Biochemist: The target is a cupin domain-containing protein from a candidate division WOR-3 bacterium. The site mixes greasy side chains with charged and polar ones, across strands and loops. How does a small helical binder cover the former without stranding the latter away from water?

The target sequence: MKIKKIEEVKPEIPQMPGTKNVTIQWLFTKNDGAPHYAMRLFTIKPGGEIPVHSHTDMEHEILIIEGEAMMKDGISEVLVKRGDALLILPNEKHGFTNNSNIPFRFICVIPLLK

The starting 73-residue minibinder: SRERRIARLERELGRYENGRDFAAEVMRTDEFKAMEKSGKPSDKRAVEKTRDDYADLSARIDRTERKIYRLKQ

Structure prediction before any mutation:
């Protein structure tokens, strides 16, 4: 069994084109012995953004743990906030814009692909 | 000590693997695939950077694994 405190996990800047004021913390991955999923914590600072994108071969399971943001799918926007759980299926477009004055933070779980 | 050096290298290896896996995740997006085909110079530079990150991290992984192997002999 492994327990981590999120404040002890070093935040890193995700190397994805178009991201702004975003950090990722790798909570559990295969390097921790997790065979099926990676659990990451994303933080989007005020004014930050993850641009609209989609994946053809994985889903994202998301729990929002702090703040709020506009979730965008390229057509419409919906406000999501602390306590919301999101399932983003393969090929579904999604992005986030933090127009608020507080950090937006979410847990994101993805499958480990071969 | 040798044990501390191995532990440090294993933590570094994990960070490199996470970064390489994230670069792979980016390369699986529809937006990245569109940039590969676009012909715009800015898109070409972004694609090249992502591919270079993947390759650099792959080389660091290989080198770090060899260091760990040697220390365990």
């Amino acid at each position: 069994m492994k327990i981590k405190k999120i404040e002890e996990v070093k935040p890193e800047i995700p190397q994805m084109p178009g991201t702004k004021n975003v950090t990722i913390q790798w909570l559990f991955t295969k390097n921790d012995g997790a065979p099926h999923y990676a659990m990451r914590l994303f933080t989007i600072k005020p004014g930050g953004e993850i641009p609209v994108h989609s994946h053809t071969d994985m889903e994202h399971e998301i729990l929002i743990i702090e703040g709020e943001a506009m979730m965008k799918d390229g057509i419409s926007e919906v406000l999501v906030k602390r306590g919301d759980a999101l399932l983003i299926l393969p090929n579904e477009k999604h992005g986030f814009t933090n127009n608020s004055n507080i950090p937006f933070r979410f847990i994101c779980v993805i499958p480990l692909l071969k | 000590s040798r044990e501390r050096r191995i532990a440090r290298l294993e933590r570094e290896l994990g960070r490199y693997e996470n970064g390489r896996d994230f670069a792979a995740e980016v390369m699986r997006t529809d937006e990245f695939k569109a940039m590969e085909k676009s012909g715009k110079p800015s898109d070409k530079r972004a694609v090249e950077k992502t591919r270079d990150d993947y390759a650099d991290l792959s080389a660091r992984i290989d080198r770090t694994e060899r260091k760990i192997y040697r220390l365990k002999q």

Structural biologist: We can follow candidates one by one, comparing each with the baseline, the best design so far. All structures and binding effects here are computed, and none has been tested experimentally.

Biochemist: Would the binder bind better or worse after Phe22→Val?

Structural biologist: Worse, the prediction says. In the binder's first helix, Phe22 rests against the target's Pro14, Gln15, Met16, Ile24 and Trp26. With valine, no reliable bound arrangement emerges, probably because it is too short to span that largely nonpolar patch. Phenylalanine stays.

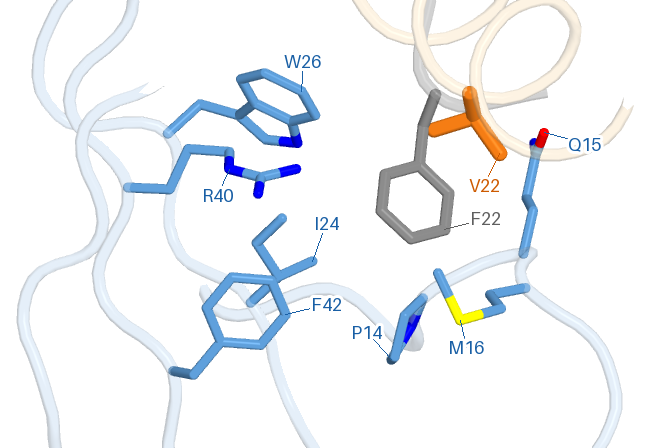
Phe22→Val amid target Pro14, Met16, Ile24 and Trp26, with the old side chain gray, the new one orange and target residues blue. Throughout, dashed lines are the polar contacts of just the one model drawn; the text goes by what most predictions agree on, which may be fewer bonds.

Biochemist: Is binding enhanced by Glu10→Gln?

Structural biologist: No, it is predicted to be essentially unaltered. Neither side chain makes lasting contact from this first-helix position, so the charge seems unimportant. The baseline stands.

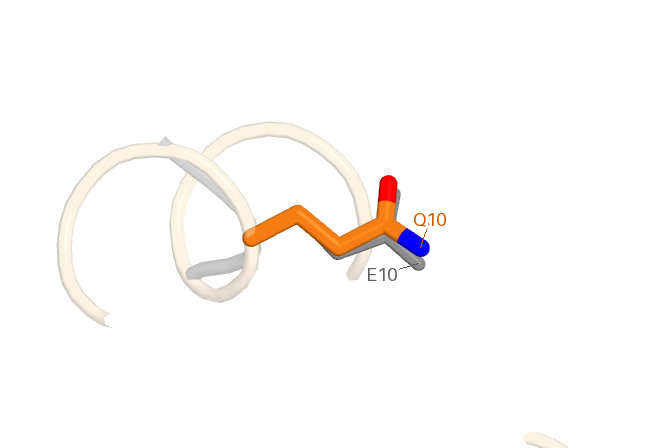
Glu10→Gln, with no target residue near enough to draw.

Biochemist: Does Glu31→Tyr retain, exceed or fall short of the baseline's binding?

Structural biologist: It far exceeds it in the models. Glutamate, in the second helix, only grazes the target's Val52 and His53. Tyrosine lies against target Met16, Pro17, Pro51 and His53, and hydrogen-bonds to the Pro17 backbone. The binder's Thr29 and Asp30 also gain contacts, with target His53 and Ser54 respectively. The ring appears to bridge two target loops, and it joins the baseline.

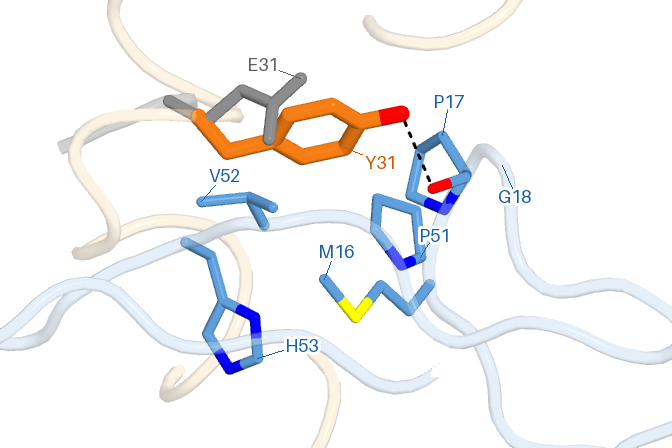
Glu31→Tyr among target Met16, Pro17, Pro51 and His53.

Biochemist: Better or worse with Gly14→Asp?

Structural biologist: Neither, it should be similar. This first-helix glycine hydrogen-bonds through its backbone to the target's Asn31. Aspartate leans on Asn31 instead, while the binder's Glu17 and Asn18 lose some contacts. The changes may offset each other, and glycine remains.

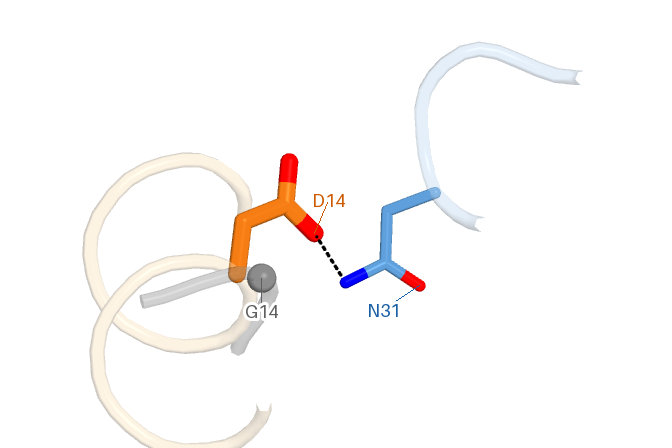
Gly14→Asp beside target Asn31.

Biochemist: Does Ala46→Phe enhance binding?

Structural biologist: No, predicted binding is greatly diminished. Ala46, in the third helix, sits against the target's Pro17, and phenylalanine leaves no convincing complex. There is presumably room for a methyl group but not a ring, so alanine stays.

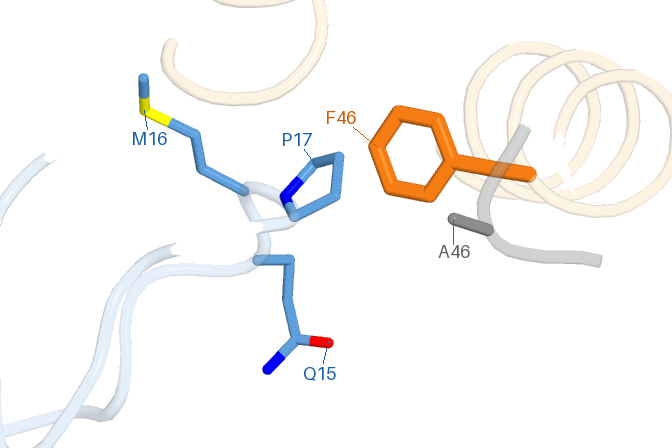
Ala46→Phe near target Gln15, Met16 and Pro17.

Biochemist: How does Arg28→Phe compare with the baseline?

Structural biologist: It is expected to fall short. Arg28, late in the first helix, forms a salt bridge with the target's Asp57, whereas phenylalanine merely brushes target Ser54. The binder's Glu25 and Tyr31 also lose touch with target Met58 and Met16, respectively. The ring apparently offers little to replace the charge pair, and arginine is kept.

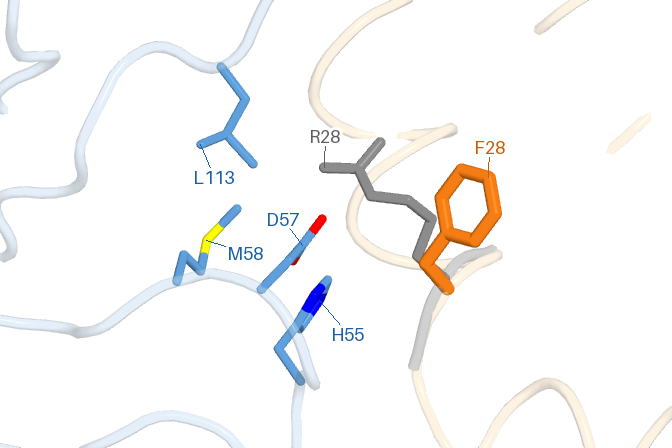
Arg28→Phe near target His55, Asp57 and Met58.

Biochemist: Better or worse with Glu17→Leu, Val26→Leu, Asp30→Arg and Asp53→Glu together?

Structural biologist: Far worse, by prediction, with no dependable binding geometry. In the baseline, Glu17 hydrogen-bonds to target Asn31, Val26 touches target Met16, and Asp53 skims target Gln15. Asp30, in the second helix, hydrogen-bonds to target Ser54 and pairs with target Lys93. Arginine there could repel the lysine, but no swap can be blamed individually. None is kept.

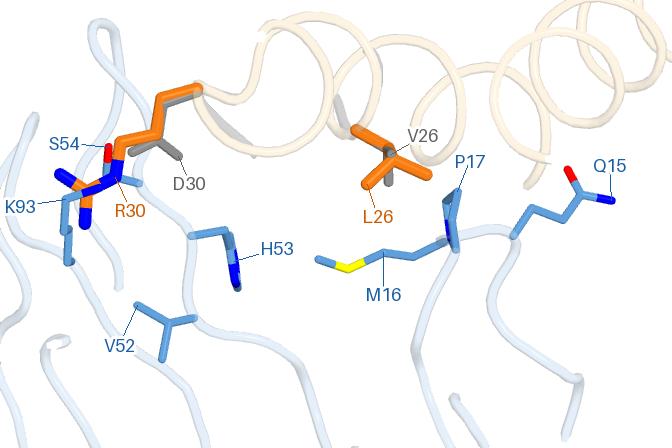
Val26→Leu and Asp30→Arg laid onto the earlier design's pose, near target Met16, Ser54 and Lys93.

Biochemist: Is binding enhanced by Tyr31→Phe?

Structural biologist: No, it is diminished in the models. The ring still meets the target's Pro17, Pro51 and His53, but loses Met16 and the hydrogen bond to Pro17's backbone. Binder Glu25 also parts from target Met58. Since only the hydroxyl is removed, that group seems to help seat the ring. Tyrosine stays.

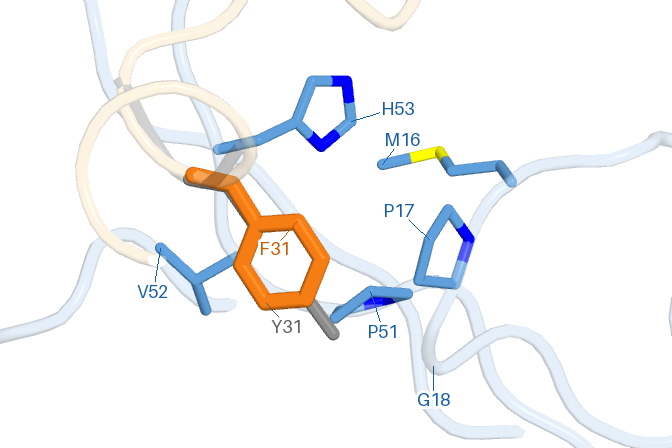
Tyr31→Phe among target Met16, Pro17, Pro51 and His53.

Biochemist: Where does a candidate with Val26→Thr, Arg28→Lys, Asp30→Leu and Leu57→Phe stand?

Structural biologist: Far short of the baseline in predicted binding, and it has no trustworthy placement. Threonine brings polarity to the contact with target Met16, lysine shortens the reach toward target Asp57, and leucine cannot reproduce Asp30's side-chain bonds to target Ser54 and Lys93. The binder's Leu57, in the third helix, has no steady partner. The effects cannot be separated, and the baseline holds.

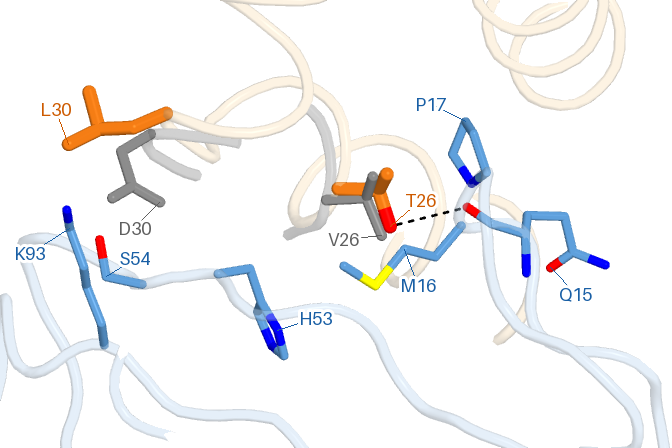
Asp30→Leu and Val26→Thr near target Met16, Ser54 and Lys93.

Biochemist: Would the binder bind better or worse after Glu25→Gln?

Structural biologist: Neither, it is predicted to be much the same. From the first helix, Glu25 forms a salt bridge with the target's Arg40 and touches His55 and Met58. Glutamine keeps only Met58, and binder Glu17 loses its packing against target Asn31. The contacts don't explain why this costs so little, though a salt bridge can gain barely more than it pays for shedding water. Glutamate remains.

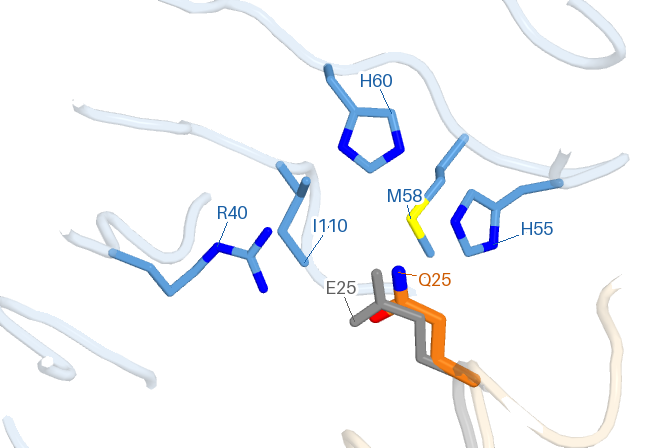
Glu25→Gln near target Arg40, His55 and Met58.

Biochemist: Does Glu48→Tyr improve binding?

Structural biologist: No, the prediction is essentially unchanged. Neither residue engages the target from this third-helix position, so the ring seems to have nothing to cover. It is not adopted.

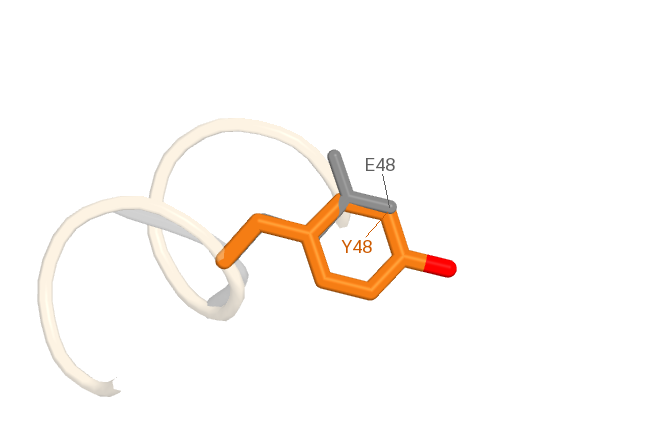
Glu48→Tyr, with no target residue close enough to show.

Biochemist: Does Ala23→Val match, exceed or trail the baseline?

Structural biologist: It exceeds it in predicted binding. Alanine, in the first helix, hardly reaches the target's Gln15, while valine settles against it. The extra methyl groups plausibly fill a small gap, and valine is carried forward.

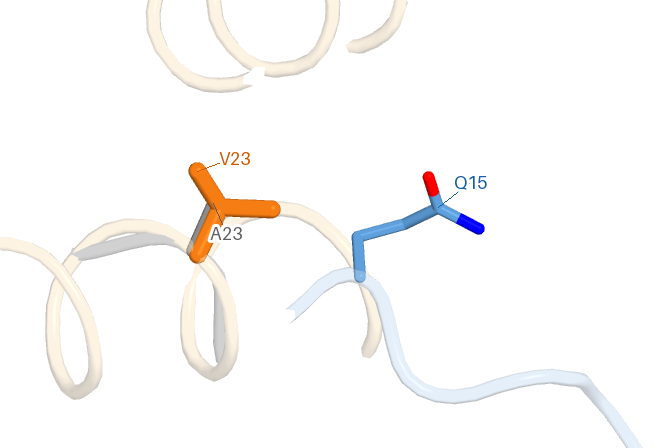
Ala23→Val beside target Gln15.

Biochemist: Better or worse after Arg66→Ala?

Structural biologist: Neither, it should bind similarly. This third-helix position has no persistent target contact with either side chain. The baseline keeps arginine.

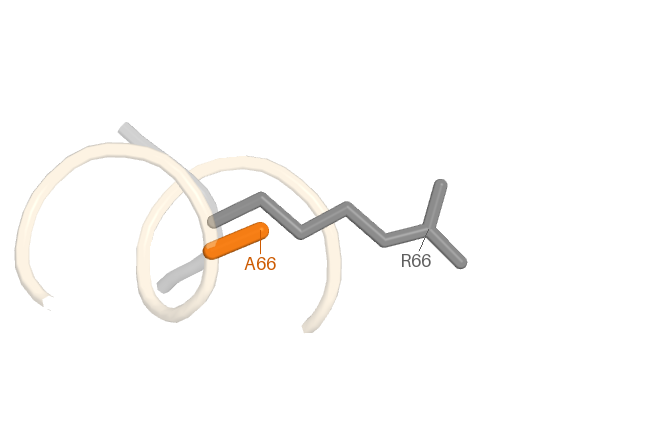
Arg66→Ala, with no target residue within drawing range.

Biochemist: Is binding enhanced by Asn18→Glu?

Structural biologist: No, it is expected to weaken. Asn18, in the first helix, rests on the target's Trp26 and hydrogen-bonds to Thr29 and Asn31. Glutamate preserves those contacts but brings a negative charge near target Asp32. Elsewhere, binder Phe22 loses target Phe42, binder Glu17 loses its packing on Asn31, and binder Asp53 replaces Lys49 in bonding to target Gln15. Repulsion is a likely cause, and asparagine stays.

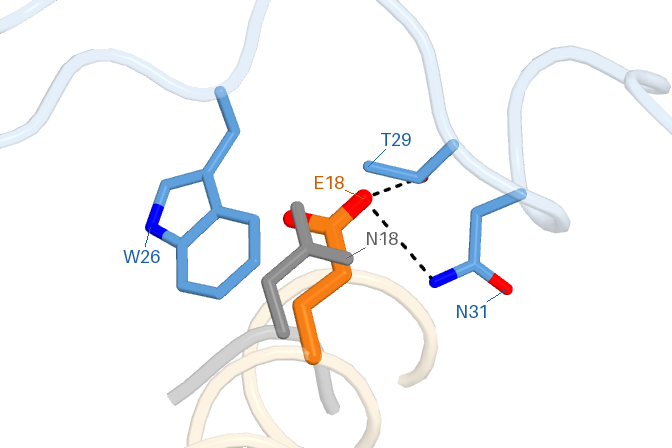
Asn18→Glu near target Trp26, Thr29 and Asn31.

Biochemist: How do Arg15→Phe, Phe22→Met, Tyr31→Glu and Lys49→Ala fare together?

Structural biologist: They fall far short in the prediction, which yields no credible complex. The swaps remove Arg15's salt bridge to target Glu12, Lys49's hydrogen bond to target Gln15, and the rings at 22 and 31. The single swaps make those rings the leading suspects, though nothing is isolated here. All are discarded.

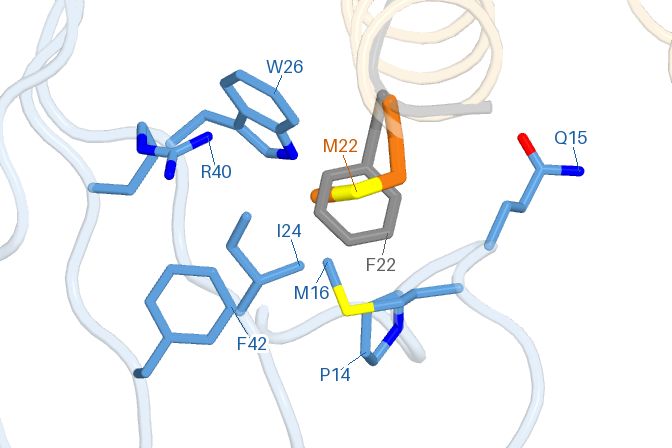
Phe22→Met amid target Pro14, Met16, Ile24, Trp26 and Phe42.

Biochemist: Better or worse with Arg11→Glu, Gly19→Met, Glu48→Lys and Asp53→Thr?

Structural biologist: Better, according to the models. Gly19, in the first helix, scarcely meets the target's Trp26, whereas methionine spreads across Pro14, Gln15 and Trp26. Thr53, in the third helix, touches Gln15 as aspartate did, and positions 11 and 48 remain out of contact. Binder Arg15 gains packing on target Lys10 and Glu12, while binder Val23 and Lys49 lose Gln15. Methionine's added nonpolar contact is an appealing explanation, but it is not tested alone. All four swaps enter the baseline.

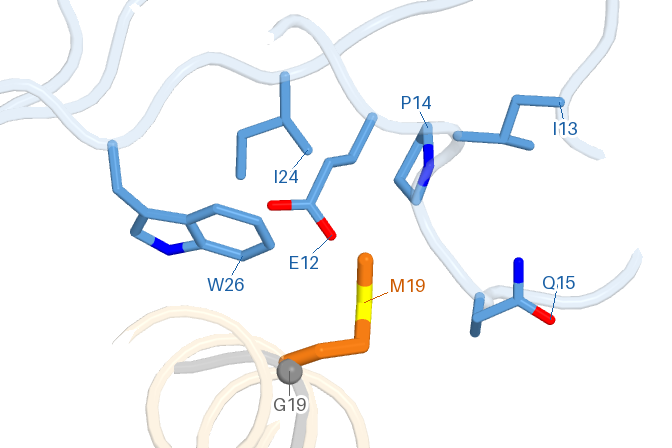
Gly19→Met near target Pro14, Gln15 and Trp26.

Biochemist: Does Glu17→Ala enhance binding?

Structural biologist: No, it should be essentially unaltered. This first-helix glutamate lies against the target's Asn31, which alanine only just reaches. Binder Gly14 loses its hydrogen bond to Asn31, and binder Thr29 gains contact with target His55. This edge of the site looks tolerant, and glutamate is retained.

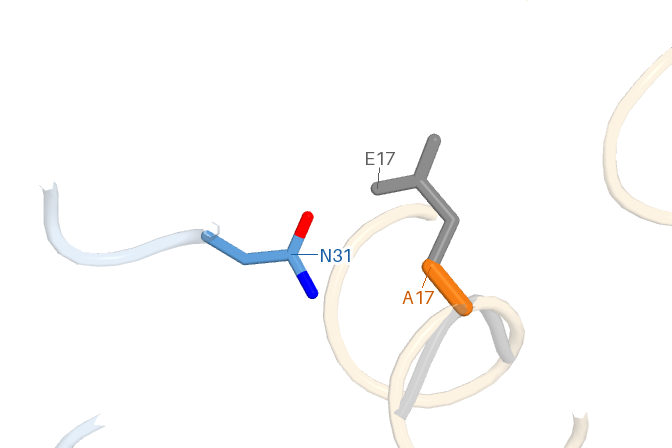
Glu17→Ala beside target Asn31.

Biochemist: What about Glu17→Tyr, Glu25→Asp, Arg28→Ala and Tyr31→Arg against the baseline?

Structural biologist: Predicted binding falls far short, and no well-defined complex forms. The candidate adds bulk by target Asn31, shortens the acid facing target Arg40, removes the partner of target Asp57, and replaces the ring against target Pro17 and Pro51 with a charged chain. Earlier results cast suspicion on positions 28 and 31, without settling their shares. The baseline is unchanged.

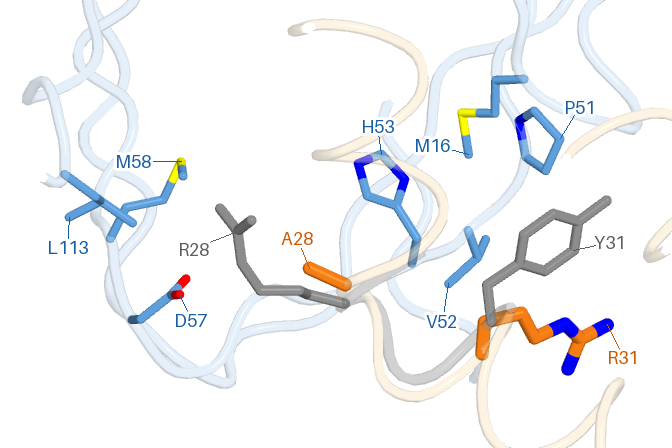
Tyr31→Arg and Arg28→Ala laid onto the earlier design's pose, near target Met16, Pro51, His53 and Asp57.

Biochemist: Better or worse with Arg15→Met, Val26→Phe, Arg28→Glu and Met35→Gly?

Structural biologist: Far worse, the models suggest. The binder's Met15 keeps target Glu12 but loses Lys10, and Glu28 has no salt bridge to target Asp57. In the second helix, Gly35 gives up methionine's contact with target Pro17. Phe26 now reaches Pro17 as well as target Met16, while binder Tyr31 loses both, including its hydrogen bond. The new ring may crowd out the tyrosine, though any of the swaps could contribute. None is kept.

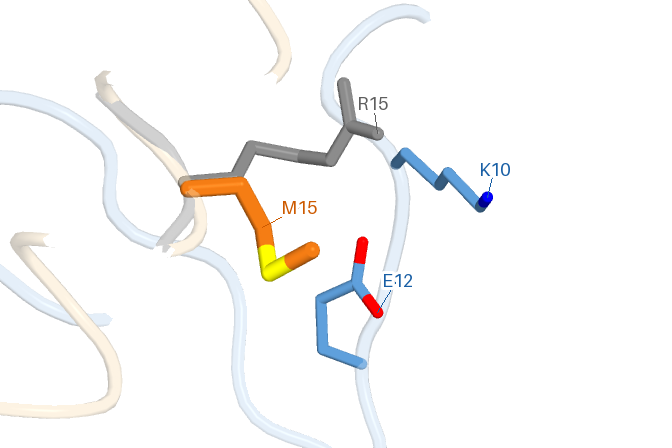
Arg15→Met near target Lys10 and Glu12.

Biochemist: Which design is best overall?

Structural biologist: The one carrying Glu31→Tyr and Ala23→Val, plus Arg11→Glu, Gly19→Met, Glu48→Lys and Asp53→Thr. It is predicted to bind far better than the start, with a confidently modeled interface.

Its sequence: SRERRIARLEEELGRYENMRDFVAEVMRTDYFKAMEKSGKPSDKRAVKKTRDTYADLSARIDRTERKIYRLKQ

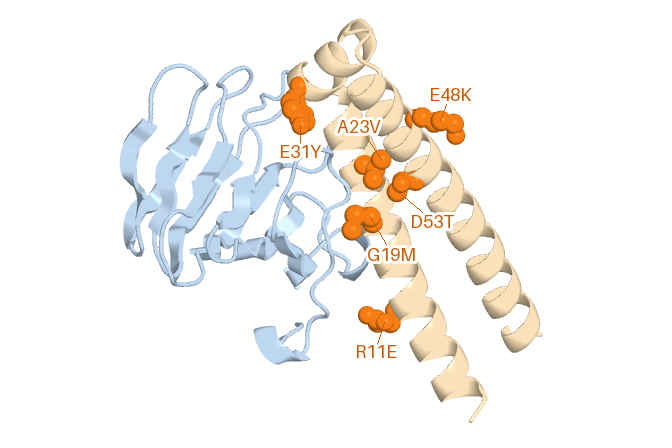
The whole final complex, with the target pale blue, the binder pale orange and side chains that differ from the start as orange spheres.

Biochemist: So what does this target want from a binder?

Structural biologist: The predictions favor covering the target loop from Pro14 to Pro17 and the surfaces beside it. That means phenylalanine at binder position 22, reaching target Ile24 and Phe42, and tyrosine at 31, bridging to target Pro51 and His53 with its hydroxyl intact. Position 46 suits a small residue against target Pro17. Valine at 23 helps when introduced, although its contact later disappears, and methionine at 19 fits over target Trp26, with credit shared among its companion swaps.

Around that core, they favor a neutral hydrogen-bonding residue at binder position 18 and arginine at 28, facing target Asp57. Asp30 looks worth preserving for target Ser54 and Lys93, though it changes only in groups. The charge at 25 seems dispensable, and single swaps at 10, 14, 17, 48 and 66 make little difference. The models discourage shrinking Phe22, stripping Tyr31's hydroxyl, putting a ring at 46, abandoning the salt bridge at 28, or placing an acid near target Asp32.